Scientist: The target is a colicin immunity domain-containing protein from Campylobacter concisus: MSYNNFLELMNDFVNNKISADIYQTYFFKLLHDDNEFFDKYYDIMQDLFYDVEEYCSNKQLRNDGEIDEYELKNSTINTLKLIRIQE

The starting antibody Fv, numbered sequentially along each chain, is: VH: EVQLVQSGAEVKKPGESLKISCKGSGYFFTIYWIGWVRQMPGKGLEWMGDINIHDSETTYSEKFKVQVTISADKSISTAYLQWSSLKASDTAMYYCARIRHSPQGGITMYMDYWGQGTLVTVSS VL: DIVMTQTPLSLSVTPGQPASISCRSSQSLVNSFGNNLLHWYLQKPGQSPQLLIYKASNRFSGVPDRFSGSGSGTDFTLKISRVEAEDVGVYYCSQTLEYPLTFGQGTKVEIK

Predicted complex (target, then binder):
Amino acid sequence: MSYNNFLELMNDFVNNKISADIYQTYFFKLLHDDNEFFDKYYDIMQDLFYDVEEYCSNKQLRNDGEIDEYELKNSTINTLKLIRIQE
Amino acid sequence: EVQLVQSGAEVKKPGESLKISCKGSGYFFTIYWIGWVRQMPGKGLEWMGDINIHDSETTYSEKFKVQVTISADKSISTAYLQWSSLKASDTAMYYCARIRHSPQGGITMYMDYWGQGTLVTVSS
Amino acid sequence: DIVMTQTPLSLSVTPGQPASISCRSSQSLVNSFGNNLLHWYLQKPGQSPQLLIYKASNRFSGVPDRFSGSGSGTDFTLKISRVEAEDVGVYYCSQTLEYPLTFGQGTKVEIK
């Protein structure tokens, strides 16, 4: 599987089509490619980026500032809502 | 694996120019800000200013805004602190620090990773 | 400008004993979302500062759980439950509520 679109990636994660680990991996891949969508919604996407970066799947290794898949999914849902309002 | 690597120590004379660097690695350079902090010999920490790497917007402490210029080159993940004319009173340790800046939850920011410092000695 | 005042300025601690550092700001550090924009740093001898606690009470990644932060508004405390030799250095509080960003004057912690 591959992604070239942040909206597709975020919707697939929210709809349980991909895991949080896959979501994180492709989120970073898209960001490396100087994405116009990210720049258009920079402030909103920046906050989501921090949650994606803080996601840790291993409960045993998770630090106080790190988050689980549920928290990441809620953050992604809220990000999609904010994008719709701004448009 | 986040690292901020600063340029090496400098020995300069009053009136000379200087540009020191701070290279970020192990993270997405344009997502974070870079701040500069001065520590004079035996003294505490002073915020000098910061730069939003995404749009190059800078903010300066009033104390430093006519003394230094803060800039960045995104293509090489590097921020700079620059003097056009050094003074003996500029002798200090200069740190860069990565700033996590979050605009959506009320503006929140803090310095999370710091460079190793650049010692600048200005003597006649 | 927000003035940050630390007490004590110097602290000598027997290894294994607790330590407590106070930081007081000249105005409330609570932003419009209820976050206290107060942070704690440690500068070990000969090293650059390192983040310990952000937003008053959150331990940064890799910081041992013997460090804890508390407080709200204008009064904040950093506690070390059992001081170890590696904890020596100068502790700074910092505010990021408004520009200019400011630091406390530092608290030097030594082992006696």
């Amino acid at each position: 599987m591959s992604y070239n679109n942040f909206l597709e990636l975020m919707n697939d994660f929210v709809n349980n089509k991909i895991s949080a680990d896959i979501y994180q991996t492709y989120f970073f891949k898209l960001l490396h490619d100087d994405n116009e969508f990210f720049d258009k919604y920079y402030d909103i996407m920046q906050d989501l980026f921090y949650d994606v970066e803080e996601y840790c799947s291993n409960k045993q290794l998770r630090n106080d500032g790190e988050i689980d898949e549920y928290e990441l999914k809620n953050s992604t849902i809220n990000t999609l809502k904010l994008i719709r309002i701004q448009e | 694996e986040v690292q901020l690597v600063q340029s090496g120590a400098e020995v300069k004379k009053p009136g000379e120019s200087l540009k020191i660097s701070c290279k970020g690695s192990g993270y997405f350079f344009t997502i974070y800000w870079i701040g500069w902090v001065r520590q004079m010999p035996g003294k505490g920490l002073e915020w000098m200013g910061d730069i939003n790497i995404h749009d190059s917007e800078t903010t300066y402490s009033e104390k430093f805004k006519v003394q230094v210029t803060i800039s960045a080159d995104k293509s090489i993940s590097t921020a700079y602190l620059q003097w056009s004319s050094l003074k003996a009173s500029d002798t200090a340790m200069y740190y860069c620090a990565r700033i996590r800046h979050s605009p959506q939850g009320g503006i929140t920011m803090y310095m999370d990773y710091w460079g190793q410092g650049t010692l600048v000695t200005v003597s006649s | 400008d927000i003035v940050m005042t630390q007490t004590p300025l110097s602290l000598s601690v027997t290894p294994g004993q607790p330590a407590s550092i106070s930081c007081r700001s000249s105005q409330s550090l609570v932003n419009s979302f209820g976050n206290n924009l107060l942070h704690w740093y440690l500068q070990k001898p000969g090293q650059s500062p390192q983040l310990l606690i952000y937003k008053a009470s959150n331990r940064f990644s890799g910081v041992p759980d013997r460090f804890s932060g508390s407080g709200s508004g204008t009064d904040f405390t950093l506690k070390i439950s059992r001081v170890e030799a590696e904890d020596v250095g100068v502790y700074y509080c910092s505010q990021t509520l408004e520009y200019p960003l400011t630091f406390g004057q530092g608290t030097k912690v030594e082992i006696k």

Colleague: Every structure and outcome here is a model's prediction rather than a measurement.

Scientist: VH S102, in CDR-H3, hydrogen-bonds to target D47 and rests against Y50. What does S102R do?

Colleague: Predicted affinity rises, and the mutation is kept. Arginine retains the Y50 contact and forms salt bridges with target D47, D51 and E54. Its long, positive side chain probably suits this acidic stretch of helix.

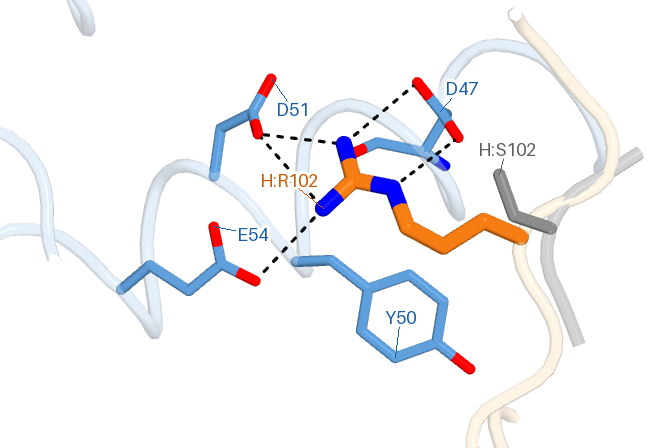
VH S102R, with the old side chain gray, the new one orange, and target D47, Y50, D51 and E54 blue. Only one of the repeated predictions is pictured each time, with dashes for its possible hydrogen bonds; the description keeps to bonds found in a majority of the models.

Scientist: What if VH R102I replaces that salt-bridging arginine with isoleucine?

Colleague: The design is inferior by the score. Isoleucine touches only target Y50, and the lost charge pairing is the likely cost.

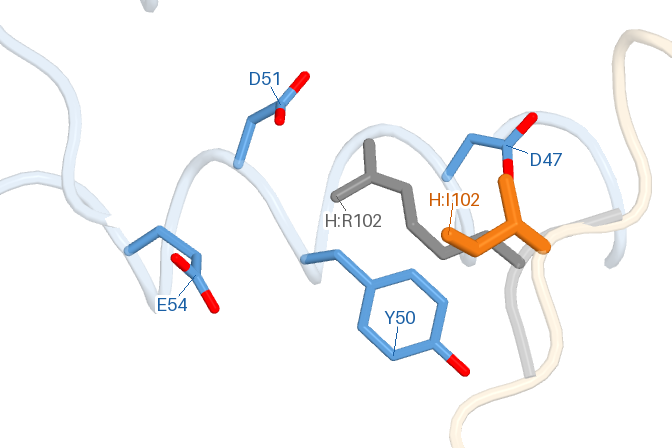
VH R102I beside target D47, Y50, D51 and E54.

Scientist: VH I31 in CDR-H1 contacts target L31, F38, F49 and Y50; VH R100 in CDR-H3 pairs with target E53 and E54; VL R59 in CDR-L2 bonds to target D64. How do I31H, R100I and R59H fare together?

Colleague: Predicted affinity falls sharply, and the antibody docks differently. VH H31 moves to target D43, Q46 and D47, VH I100 meets target Y42, and VL H59 has no lasting contact. No single mutation can be blamed.

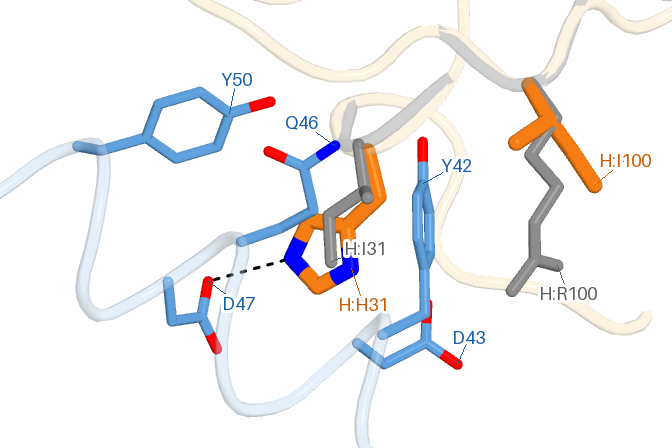
VH I31H and R100I, with the old binder overlaid on the new pose, near target Y42, D43, Q46, D47 and Y50.

Scientist: Back at VH R102 and its acidic partners, what about R102Y?

Colleague: It is expected to reduce affinity. Tyrosine lies against target D47 and Y50, but a neutral ring apparently cannot make up for the salt bridges.

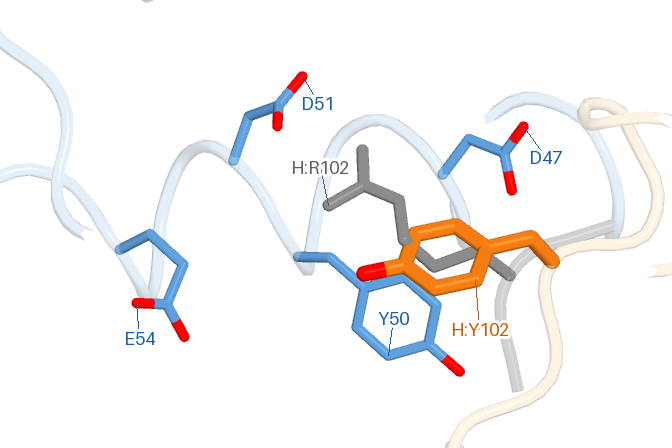
VH R102Y with target D47, Y50, D51 and E54.

Scientist: VL S61, in CDR-L2, only grazes target N63. What happens with S61L?

Colleague: Predicted affinity hardly moves, so serine stays. Leucine merely brushes target N63 and E66, probably too lightly to matter.

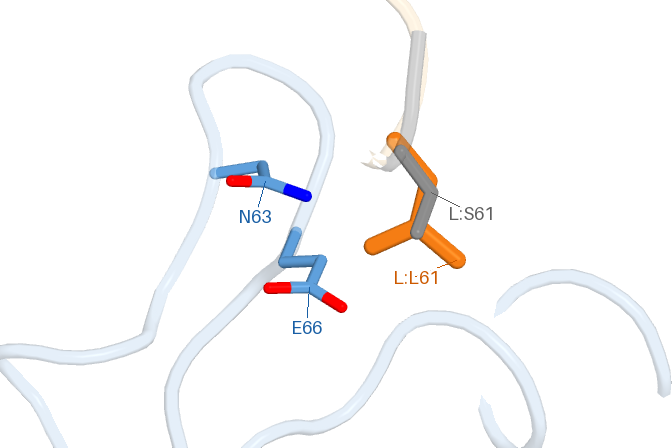
VL S61L near target N63 and E66.

Scientist: VH R100 bonds to the backbone of target Y50, besides pairing with E53 and E54. And R100K?

Colleague: That is predicted to be advantageous, giving the best design so far. Lysine keeps the salt bridges and leans on target Y50, without the backbone bond. The contacts don't explain the gain.

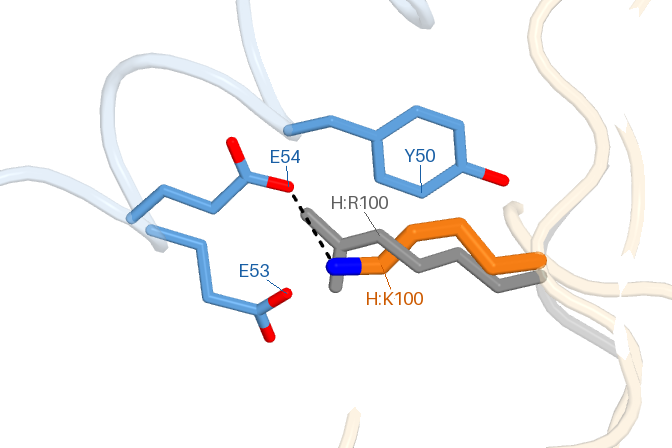
VH R100K beside target Y50, E53 and E54.

Scientist: VL N58, in CDR-L2, scarcely reaches target D64. How does N58I compare?

Colleague: It is superior by the score and carries forward. Isoleucine settles against target D64, suggesting a closer fit to that loop.

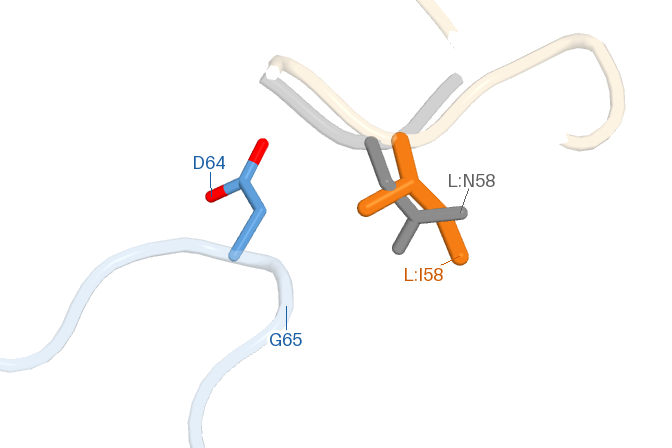
VL N58I near target D64 and G65.

Scientist: VH P103, in CDR-H3, sits against target D43 and Q46. What does P103I do?

Colleague: It is predicted to be tolerated, without gain, and isn't kept. Isoleucine touches target D43, and the backbones of VH I103 and Q104 bond to target D47. However, VH R102 loses its D47 salt bridge and VH I31 its bond to target Q46, so the changes may cancel.

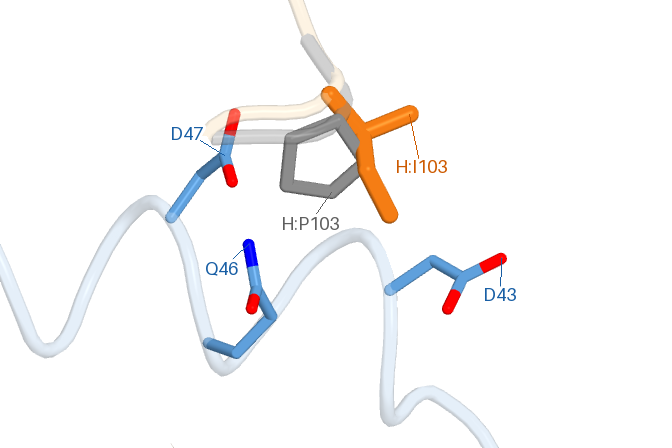
VH P103I with target D43, Q46 and D47.

Scientist: Nearby, VH H101 bonds through its backbone to target Q46. What about H101K?

Colleague: The designs are about level by the score, and histidine stays. Lysine only skims target Q46 and Y50, apparently finding no acidic partner.

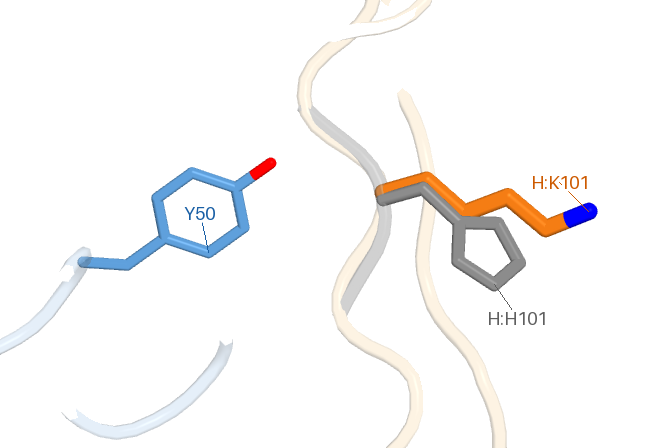
VH H101K beside target Y50.

Scientist: VH F28, in CDR-H1, nestles against the target's own F28, L31, H32 and F49. How does VH F28L fare?

Colleague: Predicted affinity falls. Leucine reaches only target L31, so this largely hydrophobic patch seems to need the broader ring.

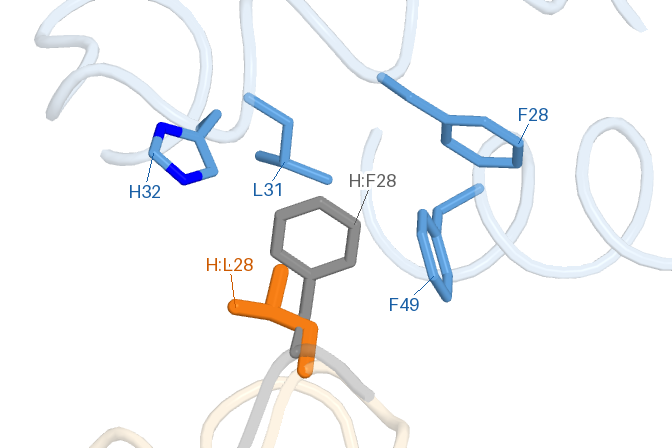
VH F28L among target F28, L31, H32 and F49.

Scientist: VH Q104, in CDR-H3, rests on target D47. What follows from Q104L?

Colleague: Predicted affinity is essentially unchanged, so glutamine remains. Leucine adds contact with target I44, perhaps offset by a lost hydrogen bond between VL S61 and target N63.

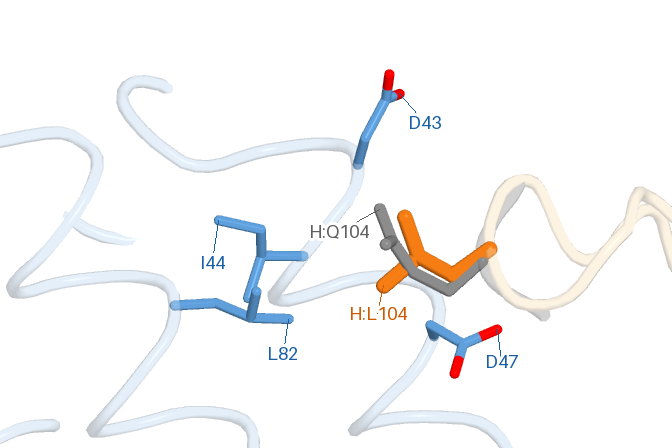
VH Q104L near target D43, I44, D47 and L82.

Scientist: And VH P103L, replacing the proline against target D43 and Q46?

Colleague: This is predicted to be tolerated, no more, and proline stays. Leucine makes the same apparent trade as isoleucine, gaining backbone bonds to target D47 while the D47 salt bridge and VH I31's bond to target Q46 disappear.

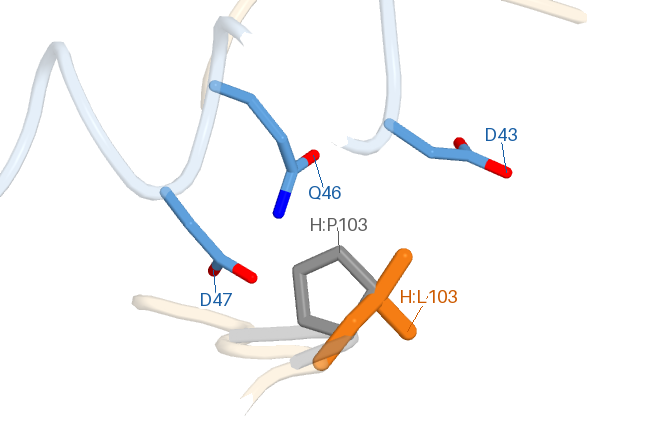
VH P103L with target D43, Q46 and D47.

Scientist: VH R102 pairs with target D47, D51 and E54. What does R102K do?

Colleague: It is predicted to be damaging. Lysine still touches target Y50 but pairs only with D51. Charge alone seems insufficient, probably because arginine's broad guanidinium group can span neighboring carboxylates.

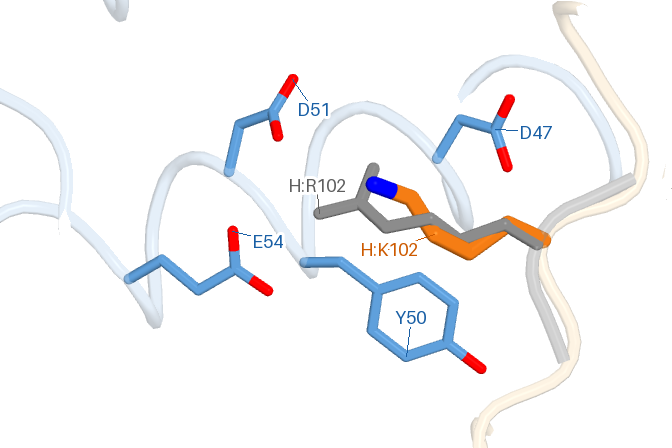
VH R102K beside target D47, Y50, D51 and E54.

Scientist: VH I31 lies among target L31, F38, F49 and Y50. How about I31V?

Colleague: Predicted affinity holds steady, and isoleucine stays. The shorter valine loses target L31 but keeps the other hydrophobic contacts and its backbone bonds, which seems enough.

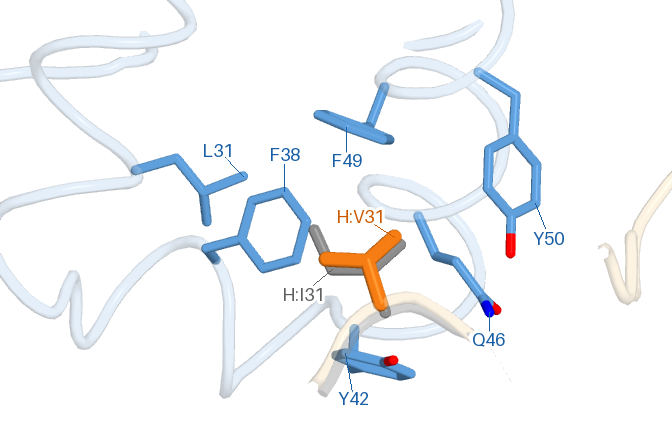
VH I31V among target L31, F38, Y42, Q46, F49 and Y50.

Scientist: Suppose VH I31T at that hydrophobic patch joins VH R102K at the acidic helix and VL R59E, where arginine pairs with target D64?

Colleague: That design is far inferior by the score. Threonine no longer packs against target L31 or Y50, lysine pairs only with target D51, and glutamate loses the D64 salt bridge, bonding through its backbone instead. R102K is already unfavorable alone; added polarity and like-charge repulsion may deepen the loss, but their shares can't be separated.

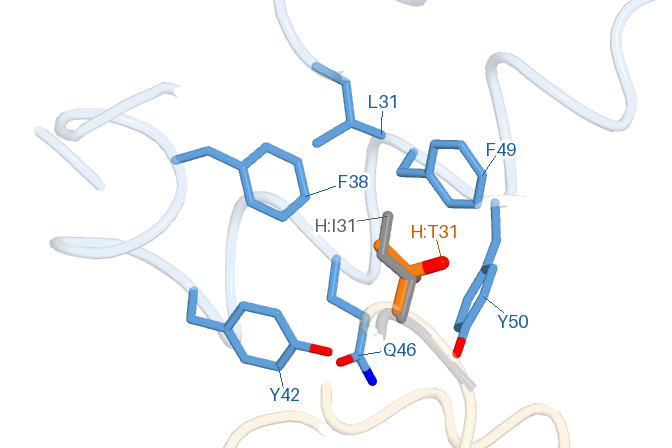
VH I31T among target L31, F38, Y42, Q46, F49 and Y50.

Scientist: VH Y32, in CDR-H1, contacts target F49 and Y50 and hydrogen-bonds to E53. What about Y32L?

Colleague: It is expected to reduce affinity greatly. Leucine keeps only target Y50, and neighboring VH I31 loses its hold on that residue. Tyrosine's ring and hydroxyl probably help seat this part of the loop.

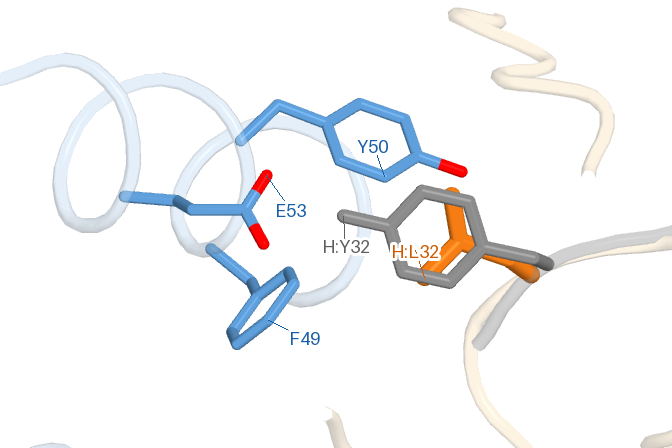
VH Y32L beside target F49, Y50 and E53.

Scientist: VH I31 occupies the hydrophobic patch, VH N52 in CDR-H2 has no consistent contact, and VH P103 touches target D43 and Q46. What do I31V, N52K and P103I do together?

Colleague: They are expected to enhance affinity, and all are kept. Lysine lies against target Y42 and forms a salt bridge with D43. Valine contacts target Q46, F49 and Y50, while isoleucine's backbone bonds to target D47, which again loses its salt bridge with VH R102. Since I31V and P103I are each neutral alone, N52K plausibly drives the gain, though a joint effect remains possible.

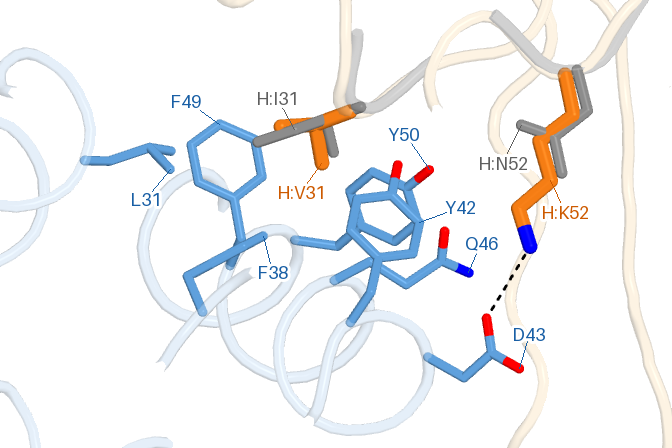
VH I31V and N52K with target L31, F38, Y42, D43, Q46, F49 and Y50.

Scientist: VH H54 in CDR-H2 bonds to target D39 and touches Y42; VH Q104 contacts target D47, N78 and L82; framework VL Y54 grazes target G65. How do VH H54Y, VH Q104K and VL Y54T compare with the best design so far?

Colleague: Predicted affinity falls. Lysine gains a salt bridge with target D51 and a hydrogen bond to S75 but leaves N78 and L82. Tyrosine loses the bond to target D39, and threonine makes no stable contact. The losses may outweigh the new pairing, though no mutation is isolated.

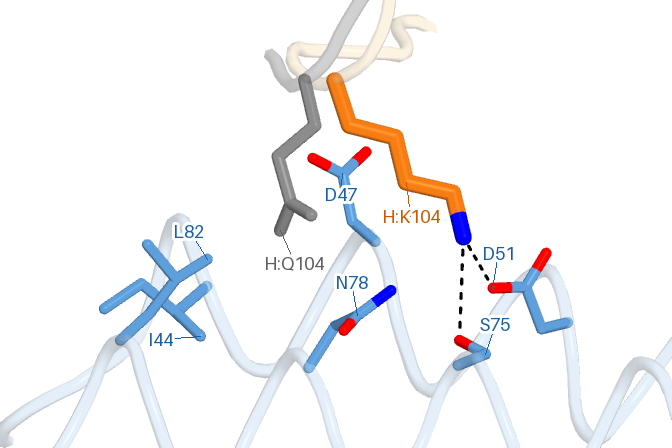
VH Q104K near target I44, D47, D51, S75, N78 and L82.

Scientist: Which design is best overall?

Colleague: The one carrying VH I31V, N52K, R100K, S102R and P103I with VL N58I. It is far superior to the start by the score, with a confidently predicted interface: VH: EVQLVQSGAEVKKPGESLKISCKGSGYFFTVYWIGWVRQMPGKGLEWMGDIKIHDSETTYSEKFKVQVTISADKSISTAYLQWSSLKASDTAMYYCARIKHRIQGGITMYMDYWGQGTLVTVSS VL: DIVMTQTPLSLSVTPGQPASISCRSSQSLVNSFGNNLLHWYLQKPGQSPQLLIYKASIRFSGVPDRFSGSGSGTDFTLKISRVEAEDVGVYYCSQTLEYPLTFGQGTKVEIK

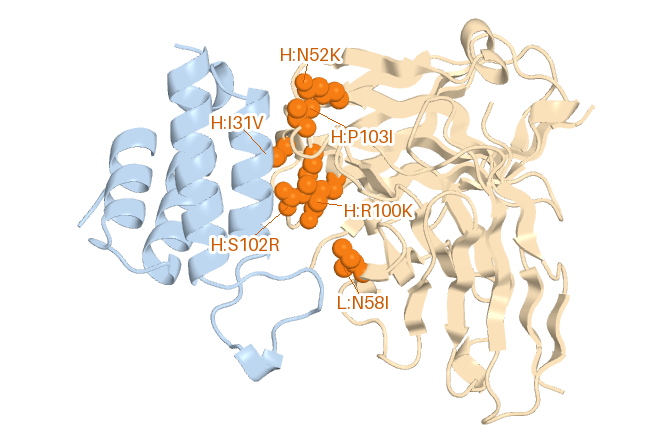
The final complex, with the target pale blue, the binder pale orange and side chains that differ from the start as orange spheres.

Scientist: So what does this target want from a binder?

Colleague: The predictions favor well-placed positive charge along its acidic helix: arginine at VH 102 facing target D51 and E54, lysine at VH 100 near target E54, and probably lysine at VH 52 facing target D43. They also favor aromatic VH F28 and Y32 on the hydrophobic surface around target F49, with isoleucine or valine at VH 31. At target D64, they favor VL I58 beside the retained VL R59.

VH 101, 103 and 104 and VL 61 tolerate the single mutations tried. The predictions argue against shrinking VH F28 or Y32 to leucine, replacing VH R102 even with lysine, and combinations that make VH 31 polar while removing positive charges from the interface.